# Mutating a minibinder against a DUF6624 protein

The target is a DUF6624 domain-containing protein from Weeksellaceae.

Target sequence: MKKYGYPGKALVGDTLNTAVWYVIQHSELPIIEKYFPLIEQANKKGEVQTRHVAMMKDRMLMYQGKEQIYGTQGAGRLIIDPETHKEEWINFIWPIKNPEKVNELRRSVGIQMPVEEYAKSMEIDYSKKYTIEEIEKLKKKLDLPSIKTF

Starting binder: MFELLTESMREDWKELEEILEIVFEEGLDSDEERKEAGEEMFRILAKMDKEARENGLKYFFSMI

The two are predicted to dock like this:
């Protein structure tokens, strides 16, 4: 008999469960949007960790050009100095909707590491924060490739 | 993101997408089938991770 929906079991650590989340999380936006409702349903059944739902929501928001909720996503841009033509790749935490509450929100979904510590672990200078508008301006000298989330 | 993948990695990703469709649309009926599918997906992901590292995309899969 065929089954539809998220392939979760009630057991944390199911290999298929983890693999499926990982593949969806790293997919292009249409695929993430297709499966996100099923990820949410699986979470309600205890088959997907709440922090994984939060990470996928942040990924969707970032790809939609919106501020993220939990500060789980970063991005990169190529900056070119207009006078020297030197190129610099910068990585940054994608803009957060409510920075004053972000660490409370992270804890509420099972992410204990504060966003500041996360950024440091990824070698991101979190003292420099960007708005969506500022990020769009960082692309203005060249057609840059799609945003990387390293 | 996928513009940076090698042709081999793009083929691997297509295979992963096919497995996703089987899992969600057809379903898997047994614990053995579920285990085998998960192992295959992770084998493909590990292969891609190794190739990504060799092409300078070291953190492609590590930044959740």
């Amino acid at each position: 008999m065929k089954k539809y929906g998220y392939p979760g079991k009630a057991l944390v650590g199911d290999t298929l469960n983890t693999a499926v989340w990982y593949v969806i999380q790293h997919s292009e936006l249409p695929i993430i949007e297709k499966y996100f409702p099923l990820i949410e349903q699986a979470n309600k059944k205890g088959e997907v960790q709440t922090r994984h739902v939060a990470m996928m929501k942040d990924r969707m928001l970032m790809y939609q050009g919106k501020e993220q909720i939990y500060g789980t996503q970063g991005a990169g841009r190529l900056i070119i100095d207009p006078e020297t033509h030197k190129e610099e790749w910068i990585n940054f935490i994608w803009p957060i909707k409510n920075p004053e509450k972000v660490n409370e929100l992270r804890r509420s979904v099972g992410i204990q590491m504060p966003v500041e510590e996360y950024a440091k672990s990824m070698e991101i200078d979190y003292s420099k924060k960007y708005t969506i508008e500022e990020i769009e301006k960082l692309k203005k000298k060249l057609d840059l490739p799609s945003i990387k989330t390293f | 993101m996928f513009e940076l993948l090698t042709e081999s990695m793009r083929e691997d990703w297509k295979e992963l997408e096919e497995i996703l469709e089987i899992v969600f649309e057809e379903g898997l009926d047994s614990d053995e089938e579920r285990k085998e599918a998960g192992e295959e997906m992770f084998r493909i992901l590990a292969k891609m991770d190794k190739e990504a590292r060799e092409n300078g995309l070291k953190y492609f899969f590590s930044m959740i």

All structures and outcomes here are computed, and none has been confirmed by experiment.

## Trial 1: R34Y + F61G + I64M

Binder Arg34, in helix 2, rests on target Leu16. In the binder's tail, Phe61 packs and hydrogen-bonds with target Tyr22, and Ile64 meets target Trp21 and Met55. The mutant is a poorer predicted binder than the starting design, which remains the running best.

The pose shifts. Tyr34 reaches target Lys2, Tyr4, Val12 and Leu16, and Met64 lies on target Met55 and Tyr118, but Gly61 holds nothing steadily. Losing the phenylalanine ring may outweigh the gains, though no mutation is isolated.

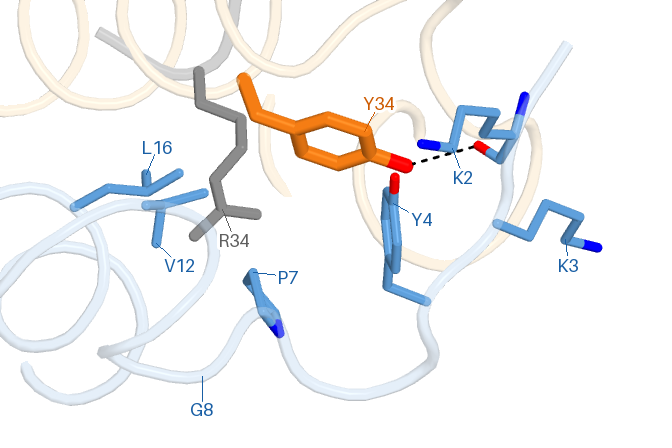
R34Y near target Lys2, Tyr4, Val12 and Leu16, with the old side chain gray, the new one orange and target residues blue. In every panel, a dashed line is a polar contact in that particular model; some don't hold up in repeat predictions, and the text doesn't count them.

## Trial 2: E3F + M63I

Near opposite ends of the binder, Glu3 has no stable partner, while Met63 packs against target Met122 and hydrogen-bonds through its backbone to target Arg59. Predicted binding is essentially unchanged, and the pair is dropped.

In a shifted pose, Phe3 grazes target Ser146 and Ile147, and Ile63 moves to target Phe150. The flexible ends seem to exchange comparable contacts.

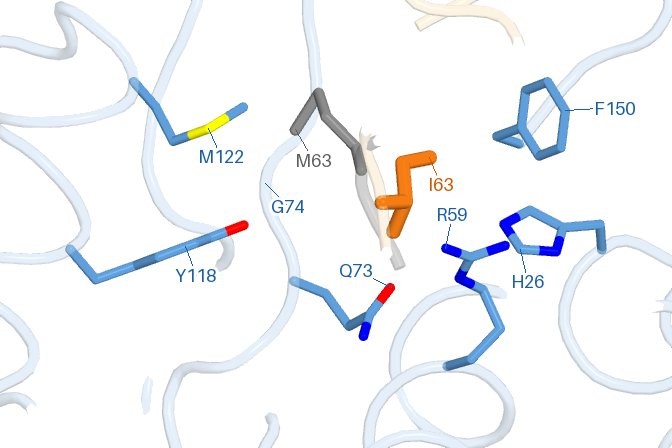
M63I amid target Arg59, Met122 and Phe150.

## Trial 3: F24L

Phe24, in binder helix 1, lies among target Gly5, Tyr6, Pro7, Val20, Ile24, Tyr35 and Leu38. Leucine here is predicted to stabilize the complex, and this design becomes the running best.

Leu24 keeps target Val20 and Tyr35 and forms a backbone hydrogen bond with target Gly5. Binder Glu25 gains a hydrogen bond to target Tyr35, and binder Leu28 pairs backbones with target Lys3. A smaller hydrophobic side chain probably lets the target's N-terminal loop settle against the binder.

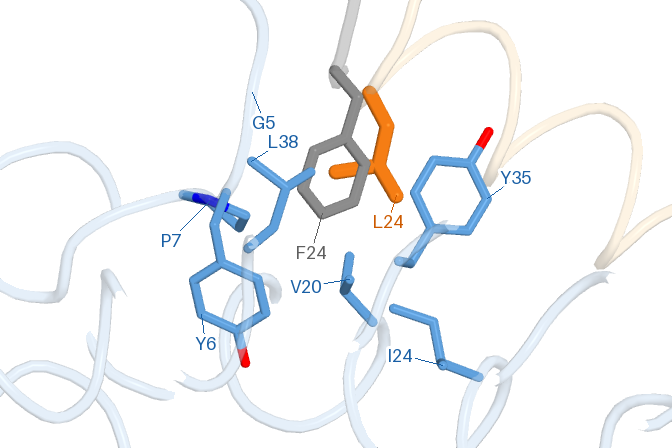
F24L among target Gly5, Pro7, Val20, Tyr35 and Leu38.

## Trial 4: R34K

Binder Arg34 now hydrogen-bonds to the backbone of target Lys3 and packs against that residue, Val12 and Leu16. Lysine leaves predicted stability about level and is not kept.

The pose moves, Lys34 retains only target Leu16, and binder Leu28 and Asp31 release target Lys3. These bonds to Lys3 apparently contribute little overall.

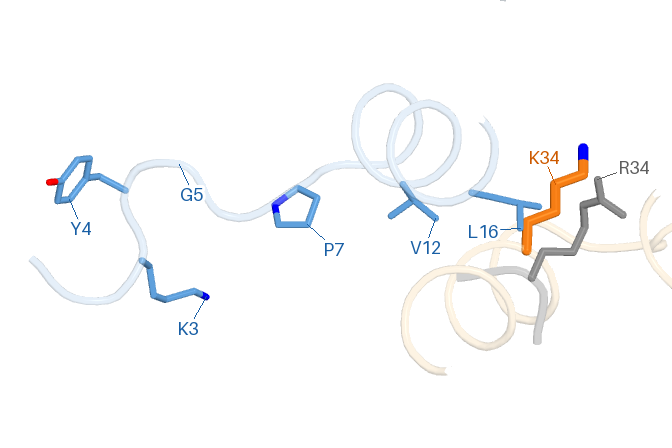
R34K beside target Lys3, Val12 and Leu16.

## Trial 5: L24V + D31E + F42H

Binder Leu24 contacts target Gly5, Val20 and Tyr35. In helix 2, Asp31 forms a salt bridge with target Lys3, and Phe42 covers target Thr15, Thr18, Ala19 and Tyr22. The mutant is neither a better nor a poorer predicted binder, so the running best stands.

Val24 packs against target Tyr35 and Leu38, and Glu31 loses its partner. His42 keeps most of the ring's packing and hydrogen-bonds to the backbone of target Thr15. Gains and losses may cancel.

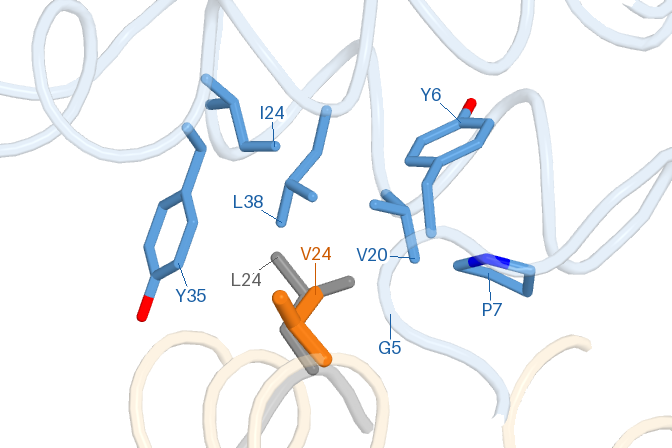
L24V near target Val20, Tyr35 and Leu38.

## Trial 6: D29Y

Asp29, in the loop between the binder's helices, forms a salt bridge with target Lys2. Its replacement is predicted to destabilize the complex and is discarded.

Tyr29 finds no lasting contact. As the pose shifts, binder Glu21 takes over Lys2, but helix 1 loses packing against target Leu16 and Val20. That hydrophobic loss may matter more than the original salt bridge.

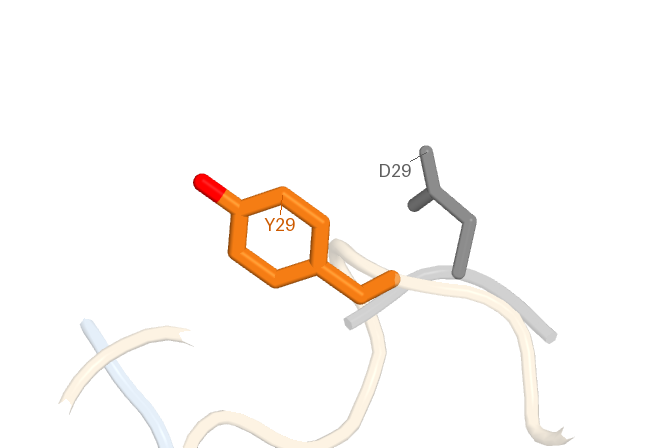
D29Y, with the old binder laid onto the new pose and no target residue close enough to draw.

## Trial 7: M63N

In the running best, binder Met63 leans on target Phe150. Asparagine makes little difference to predicted binding and is not adopted.

Asn63 settles against neighboring target Thr149, suggesting that this tail position does not need a hydrophobic side chain.

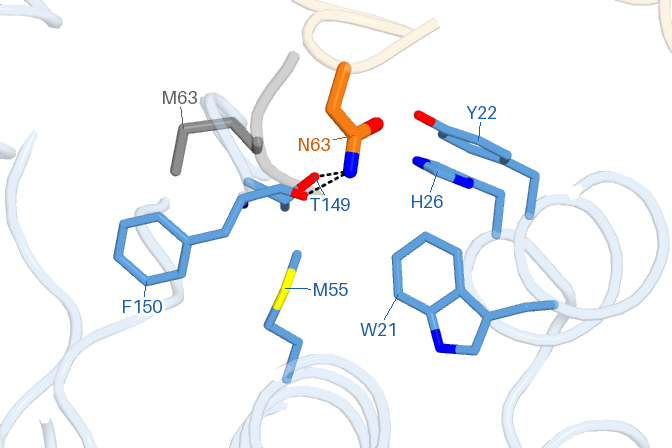
M63N near target Thr149 and Phe150, with the old binder laid onto the new pose.

## Trial 8: M1P + D29P + R34Y

Binder Met1 touches target His26 and Glu28, Asp29 pairs with target Lys2, and Arg34 contacts target Lys3, Val12 and Leu16. The result is a better predicted binder, and all three mutations are carried forward.

Pro1 only brushes target Tyr63, while Pro29 rests on target Met1. Tyr34 hydrogen-bonds to the backbone of target Lys2 and packs against that residue, Tyr4, Val12 and Leu16. Binder Leu28 and Asp31 switch from target Lys3 to Lys2. Proline may stiffen the binder's loop while tyrosine supplies a broad packing surface, but this trial cannot divide the credit.

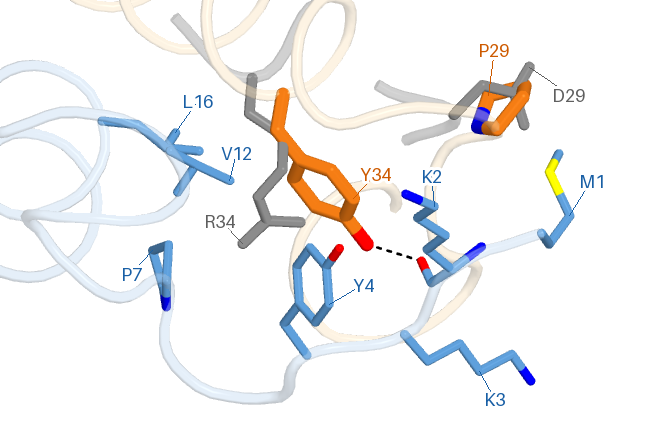
R34Y and D29P beside target Met1, Lys2, Tyr4, Val12 and Leu16.

## Trial 9: P1M

Binder Pro1, at the edge of target Tyr63, reverts to methionine. The complex is predicted to be about as stable as before, and proline stays.

Met1 regains target His26 and Glu28 to no evident benefit. The preceding gain therefore probably comes from position 29, position 34 or both.

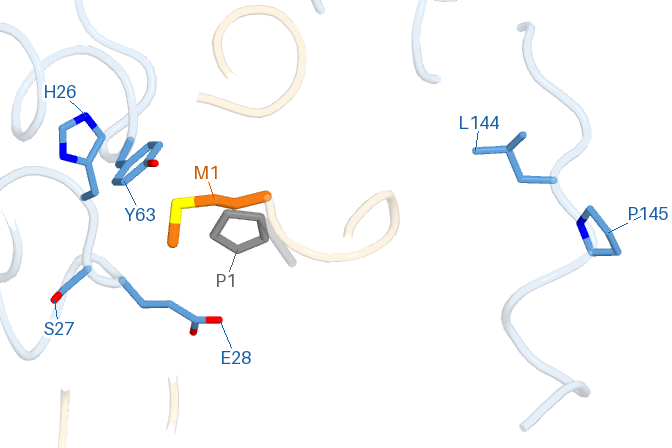
P1M near target His26, Glu28 and Tyr63.

## Trial 10: A37F

Ala37, in binder helix 2, makes only glancing contact with target Leu16. Phenylalanine has no clear effect on predicted binding and is set aside.

Phe37 has no consistent target partner, so its added hydrophobic surface seems to go unused.

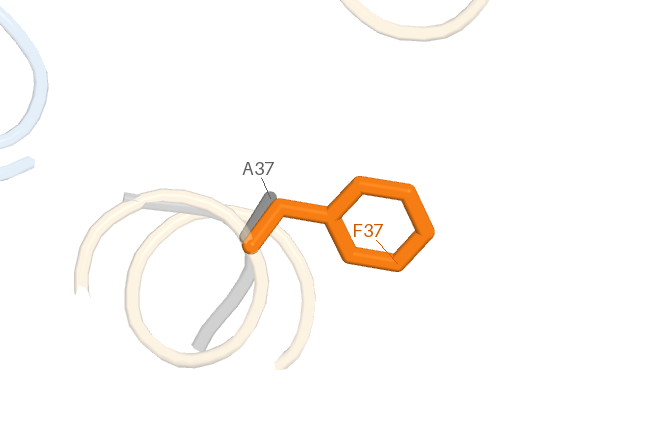
A37F, with no target residue close enough to draw.

## Trial 11: P1F + E26P + M63F

Binder Pro1 skims target Tyr63, Glu26 in helix 1 skims target Met1 and Lys3, and Met63 now lacks a steady partner. Together the mutations are predicted to destabilize the complex greatly, and none is retained.

Phe1 meets target His26, Pro26 grazes target Lys2 and Tyr4, and Phe63 reaches target Ala19 and Tyr22. The pose changes, costing helix 1 packing and the backbone bond between binder Leu28 and target Lys2. Proline, lacking an amide hydrogen, could distort the helix end, although the relocated tail could also be responsible.

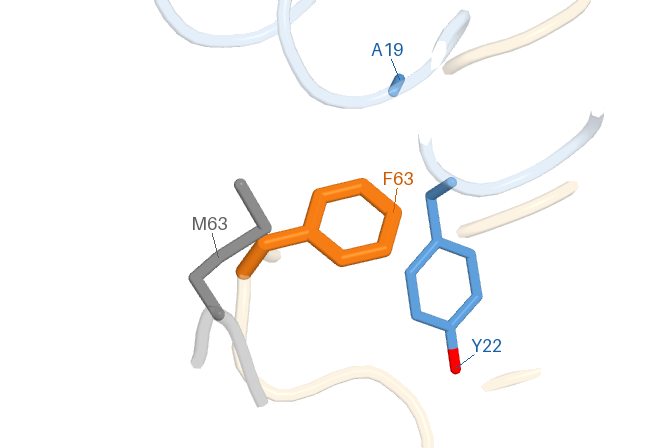
M63F beside target Ala19 and Tyr22, with the old binder laid onto the new pose.

## Trial 12: W13H + D31W

Trp13, in binder helix 1, packs against target Val23 and His26. Binder Asp31 forms a salt bridge with target Lys2 and a hydrogen bond with target Tyr4. This variant is a much poorer predicted binder and is rejected.

His13 hydrogen-bonds to the backbone of target His26 and touches Ser27, but leaves Val23. Trp31 reaches target Leu11 and gives up both polar bonds. Reduced hydrophobic cover or the lost carboxylate could each explain the decline.

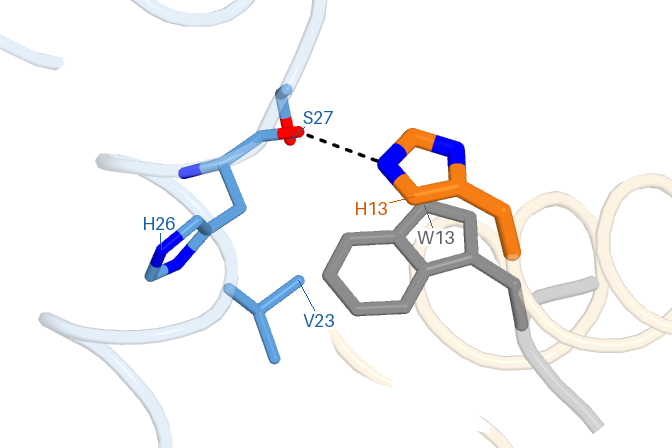
W13H beside target Val23, His26 and Ser27.

## Trial 13: M63Q + I64Q

At the binder's C-terminus, Met63 is unengaged and Ile64 lies against target Phe150. The glutamine pair is predicted to stabilize the complex and joins the running best.

Gln63 scarcely reaches target His26, whereas Gln64 packs against target Met55 and Tyr118 and makes a backbone hydrogen bond to target Arg59. Long polar side chains may suit this partly exposed site. The contacts point toward Gln64, but neither mutation is tested alone.

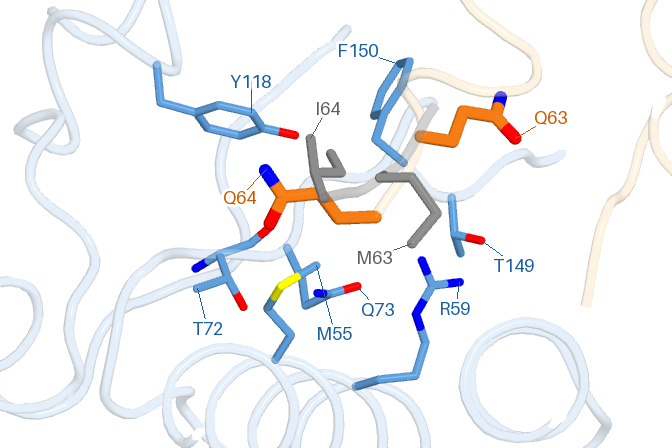
I64Q and M63Q near target Met55, Arg59, Tyr118 and Phe150.

## Trial 14: E17L + D31E

Glu17, in binder helix 1, has no regular partner. Binder Asp31 bonds with target Lys2 and Tyr4 and also touches target Leu11 and Val12. Changing both gives a poorer predicted binder, which is not kept.

Leu17 reaches target Ile31, while Glu31 retains only target Leu11. The longer acid may fit this polar network badly, but D31E was tolerated in trial 5, before the network formed, and Leu17 may share the cost.

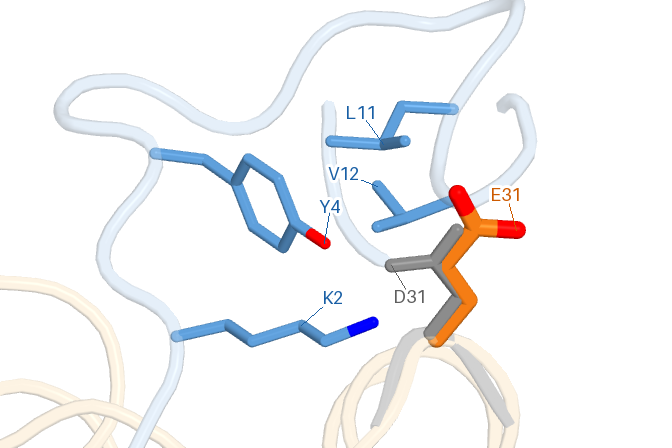
D31E among target Lys2, Tyr4, Leu11 and Val12.

## Trial 15: E25K + A37E

Binder Glu25, in helix 1, forms a salt bridge with target Lys34 and a hydrogen bond with target Tyr35. Binder Ala37 just reaches target Leu16. The pair is predicted to destabilize the complex severely and is dropped.

Neither new side chain engages the target, and the pose shifts. Placing a positive charge near target Lys34 is a likely cause, though an acid near hydrophobic Leu16 may contribute.

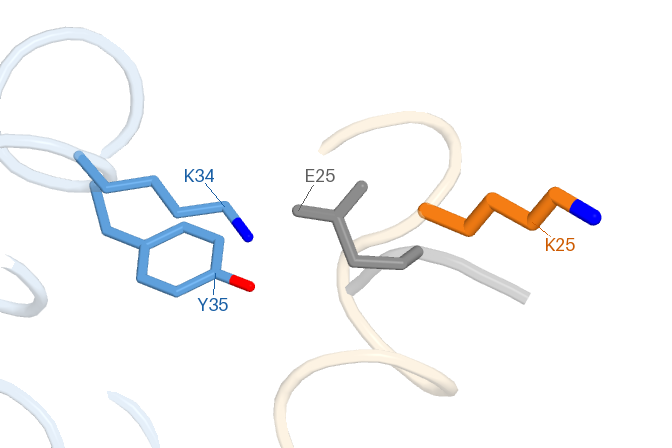
E25K near target Lys34 and Tyr35.

## Trial 16: E17L + Y59W

Binder Glu17 is free of the target, while Tyr59, in the tail, packs against target Met122 and hydrogen-bonds to target Glu123. The mutant is a poorer predicted binder, leaving the running best unchanged.

Leu17 again meets target Ile31. Trp59 keeps Met122 but loses the bond to Glu123. The missing hydroxyl may matter, yet E17L appears in both this decline and that of trial 14, so it is also suspect.

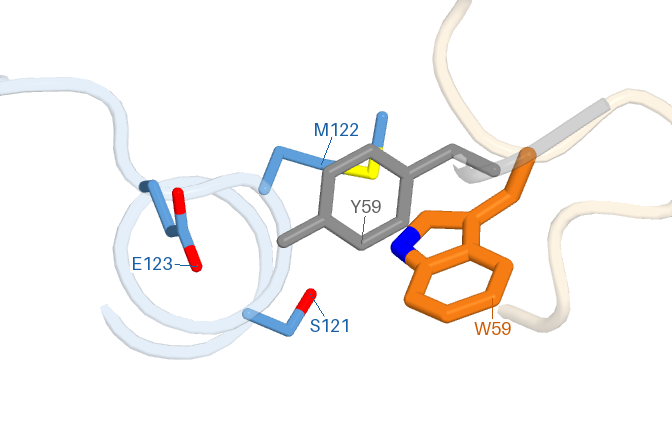
Y59W beside target Ser121, Met122 and Glu123.

## Trial 17: Y34R

Binder Tyr34 bonds to the backbone of target Lys2 and packs against Lys2, Tyr4, Val12 and Leu16. Restoring arginine yields a far poorer predicted binder, so tyrosine stays.

Arg34 hydrogen-bonds to the backbone of target Lys3 and Gly5 but abandons Val12 and Leu16. In the altered pose, binder Leu28 and Pro29 lose target Lys2 and Met1. This isolated reversal suggests that tyrosine ties the target's N-terminal loop to the adjacent hydrophobic patch. Its benefit in trial 1 may have been masked by the accompanying mutations or may depend on later ones.

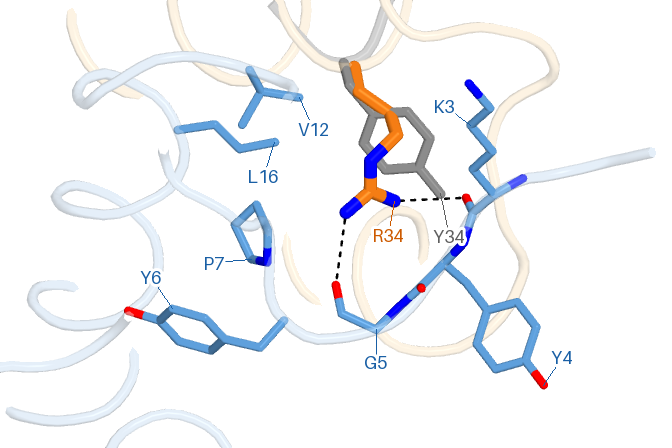
Y34R among target Lys3, Tyr4, Gly5, Val12 and Leu16.

## What the target asks of a binder

The best design carries M1P + F24L + D29P + R34Y + M63Q + I64Q. It is a far better predicted binder than the start, with a confidently modelled interface.

Final binder: PFELLTESMREDWKELEEILEIVLEEGLPSDEEYKEAGEEMFRILAKMDKEARENGLKYFFSQQ

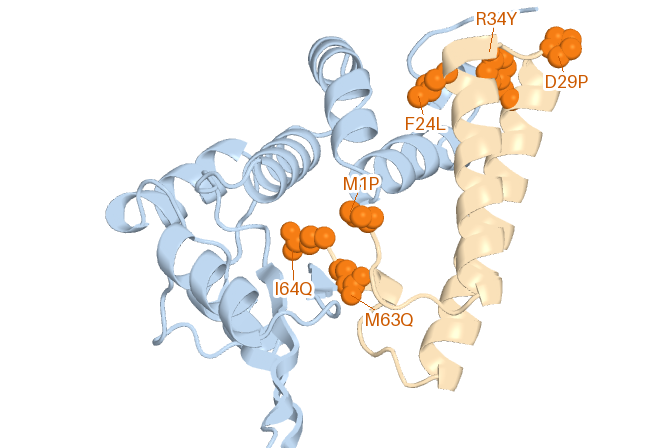
The whole final complex, with the target pale blue, the binder pale orange and side chains that differ from the start as orange spheres.

The predictions favor a hydrophobic face, formed by binder Trp13, Leu16, Leu20, Val23, Met41, Phe42 and Leu45, over the target surface from Thr15 to His26, although most of these positions were never varied. The clearest preferences are for leucine over phenylalanine at binder position 24, against target Val20 and Tyr35, and for tyrosine at 34, spanning target Lys2, Tyr4, Val12 and Leu16.

Evidence from combined mutations supports acids at the rim: binder Glu25 facing target Lys34 and Tyr35, and Asp31 facing target Lys2 and Tyr4. It also favors keeping binder Pro29 in the loop, Tyr59 by target Glu123, Phe61 on target Tyr22 and glutamines at the C-terminus. Binder positions 1 and 63 tolerate some variety.

The predictions argue against tyrosine at binder position 29 and, less certainly, against reversing the charge at 25, shrinking Trp13, enlarging Asp31, or placing leucine at 17 or proline at 26. Added bulk that misses the target, as at position 37, brings no predicted gain.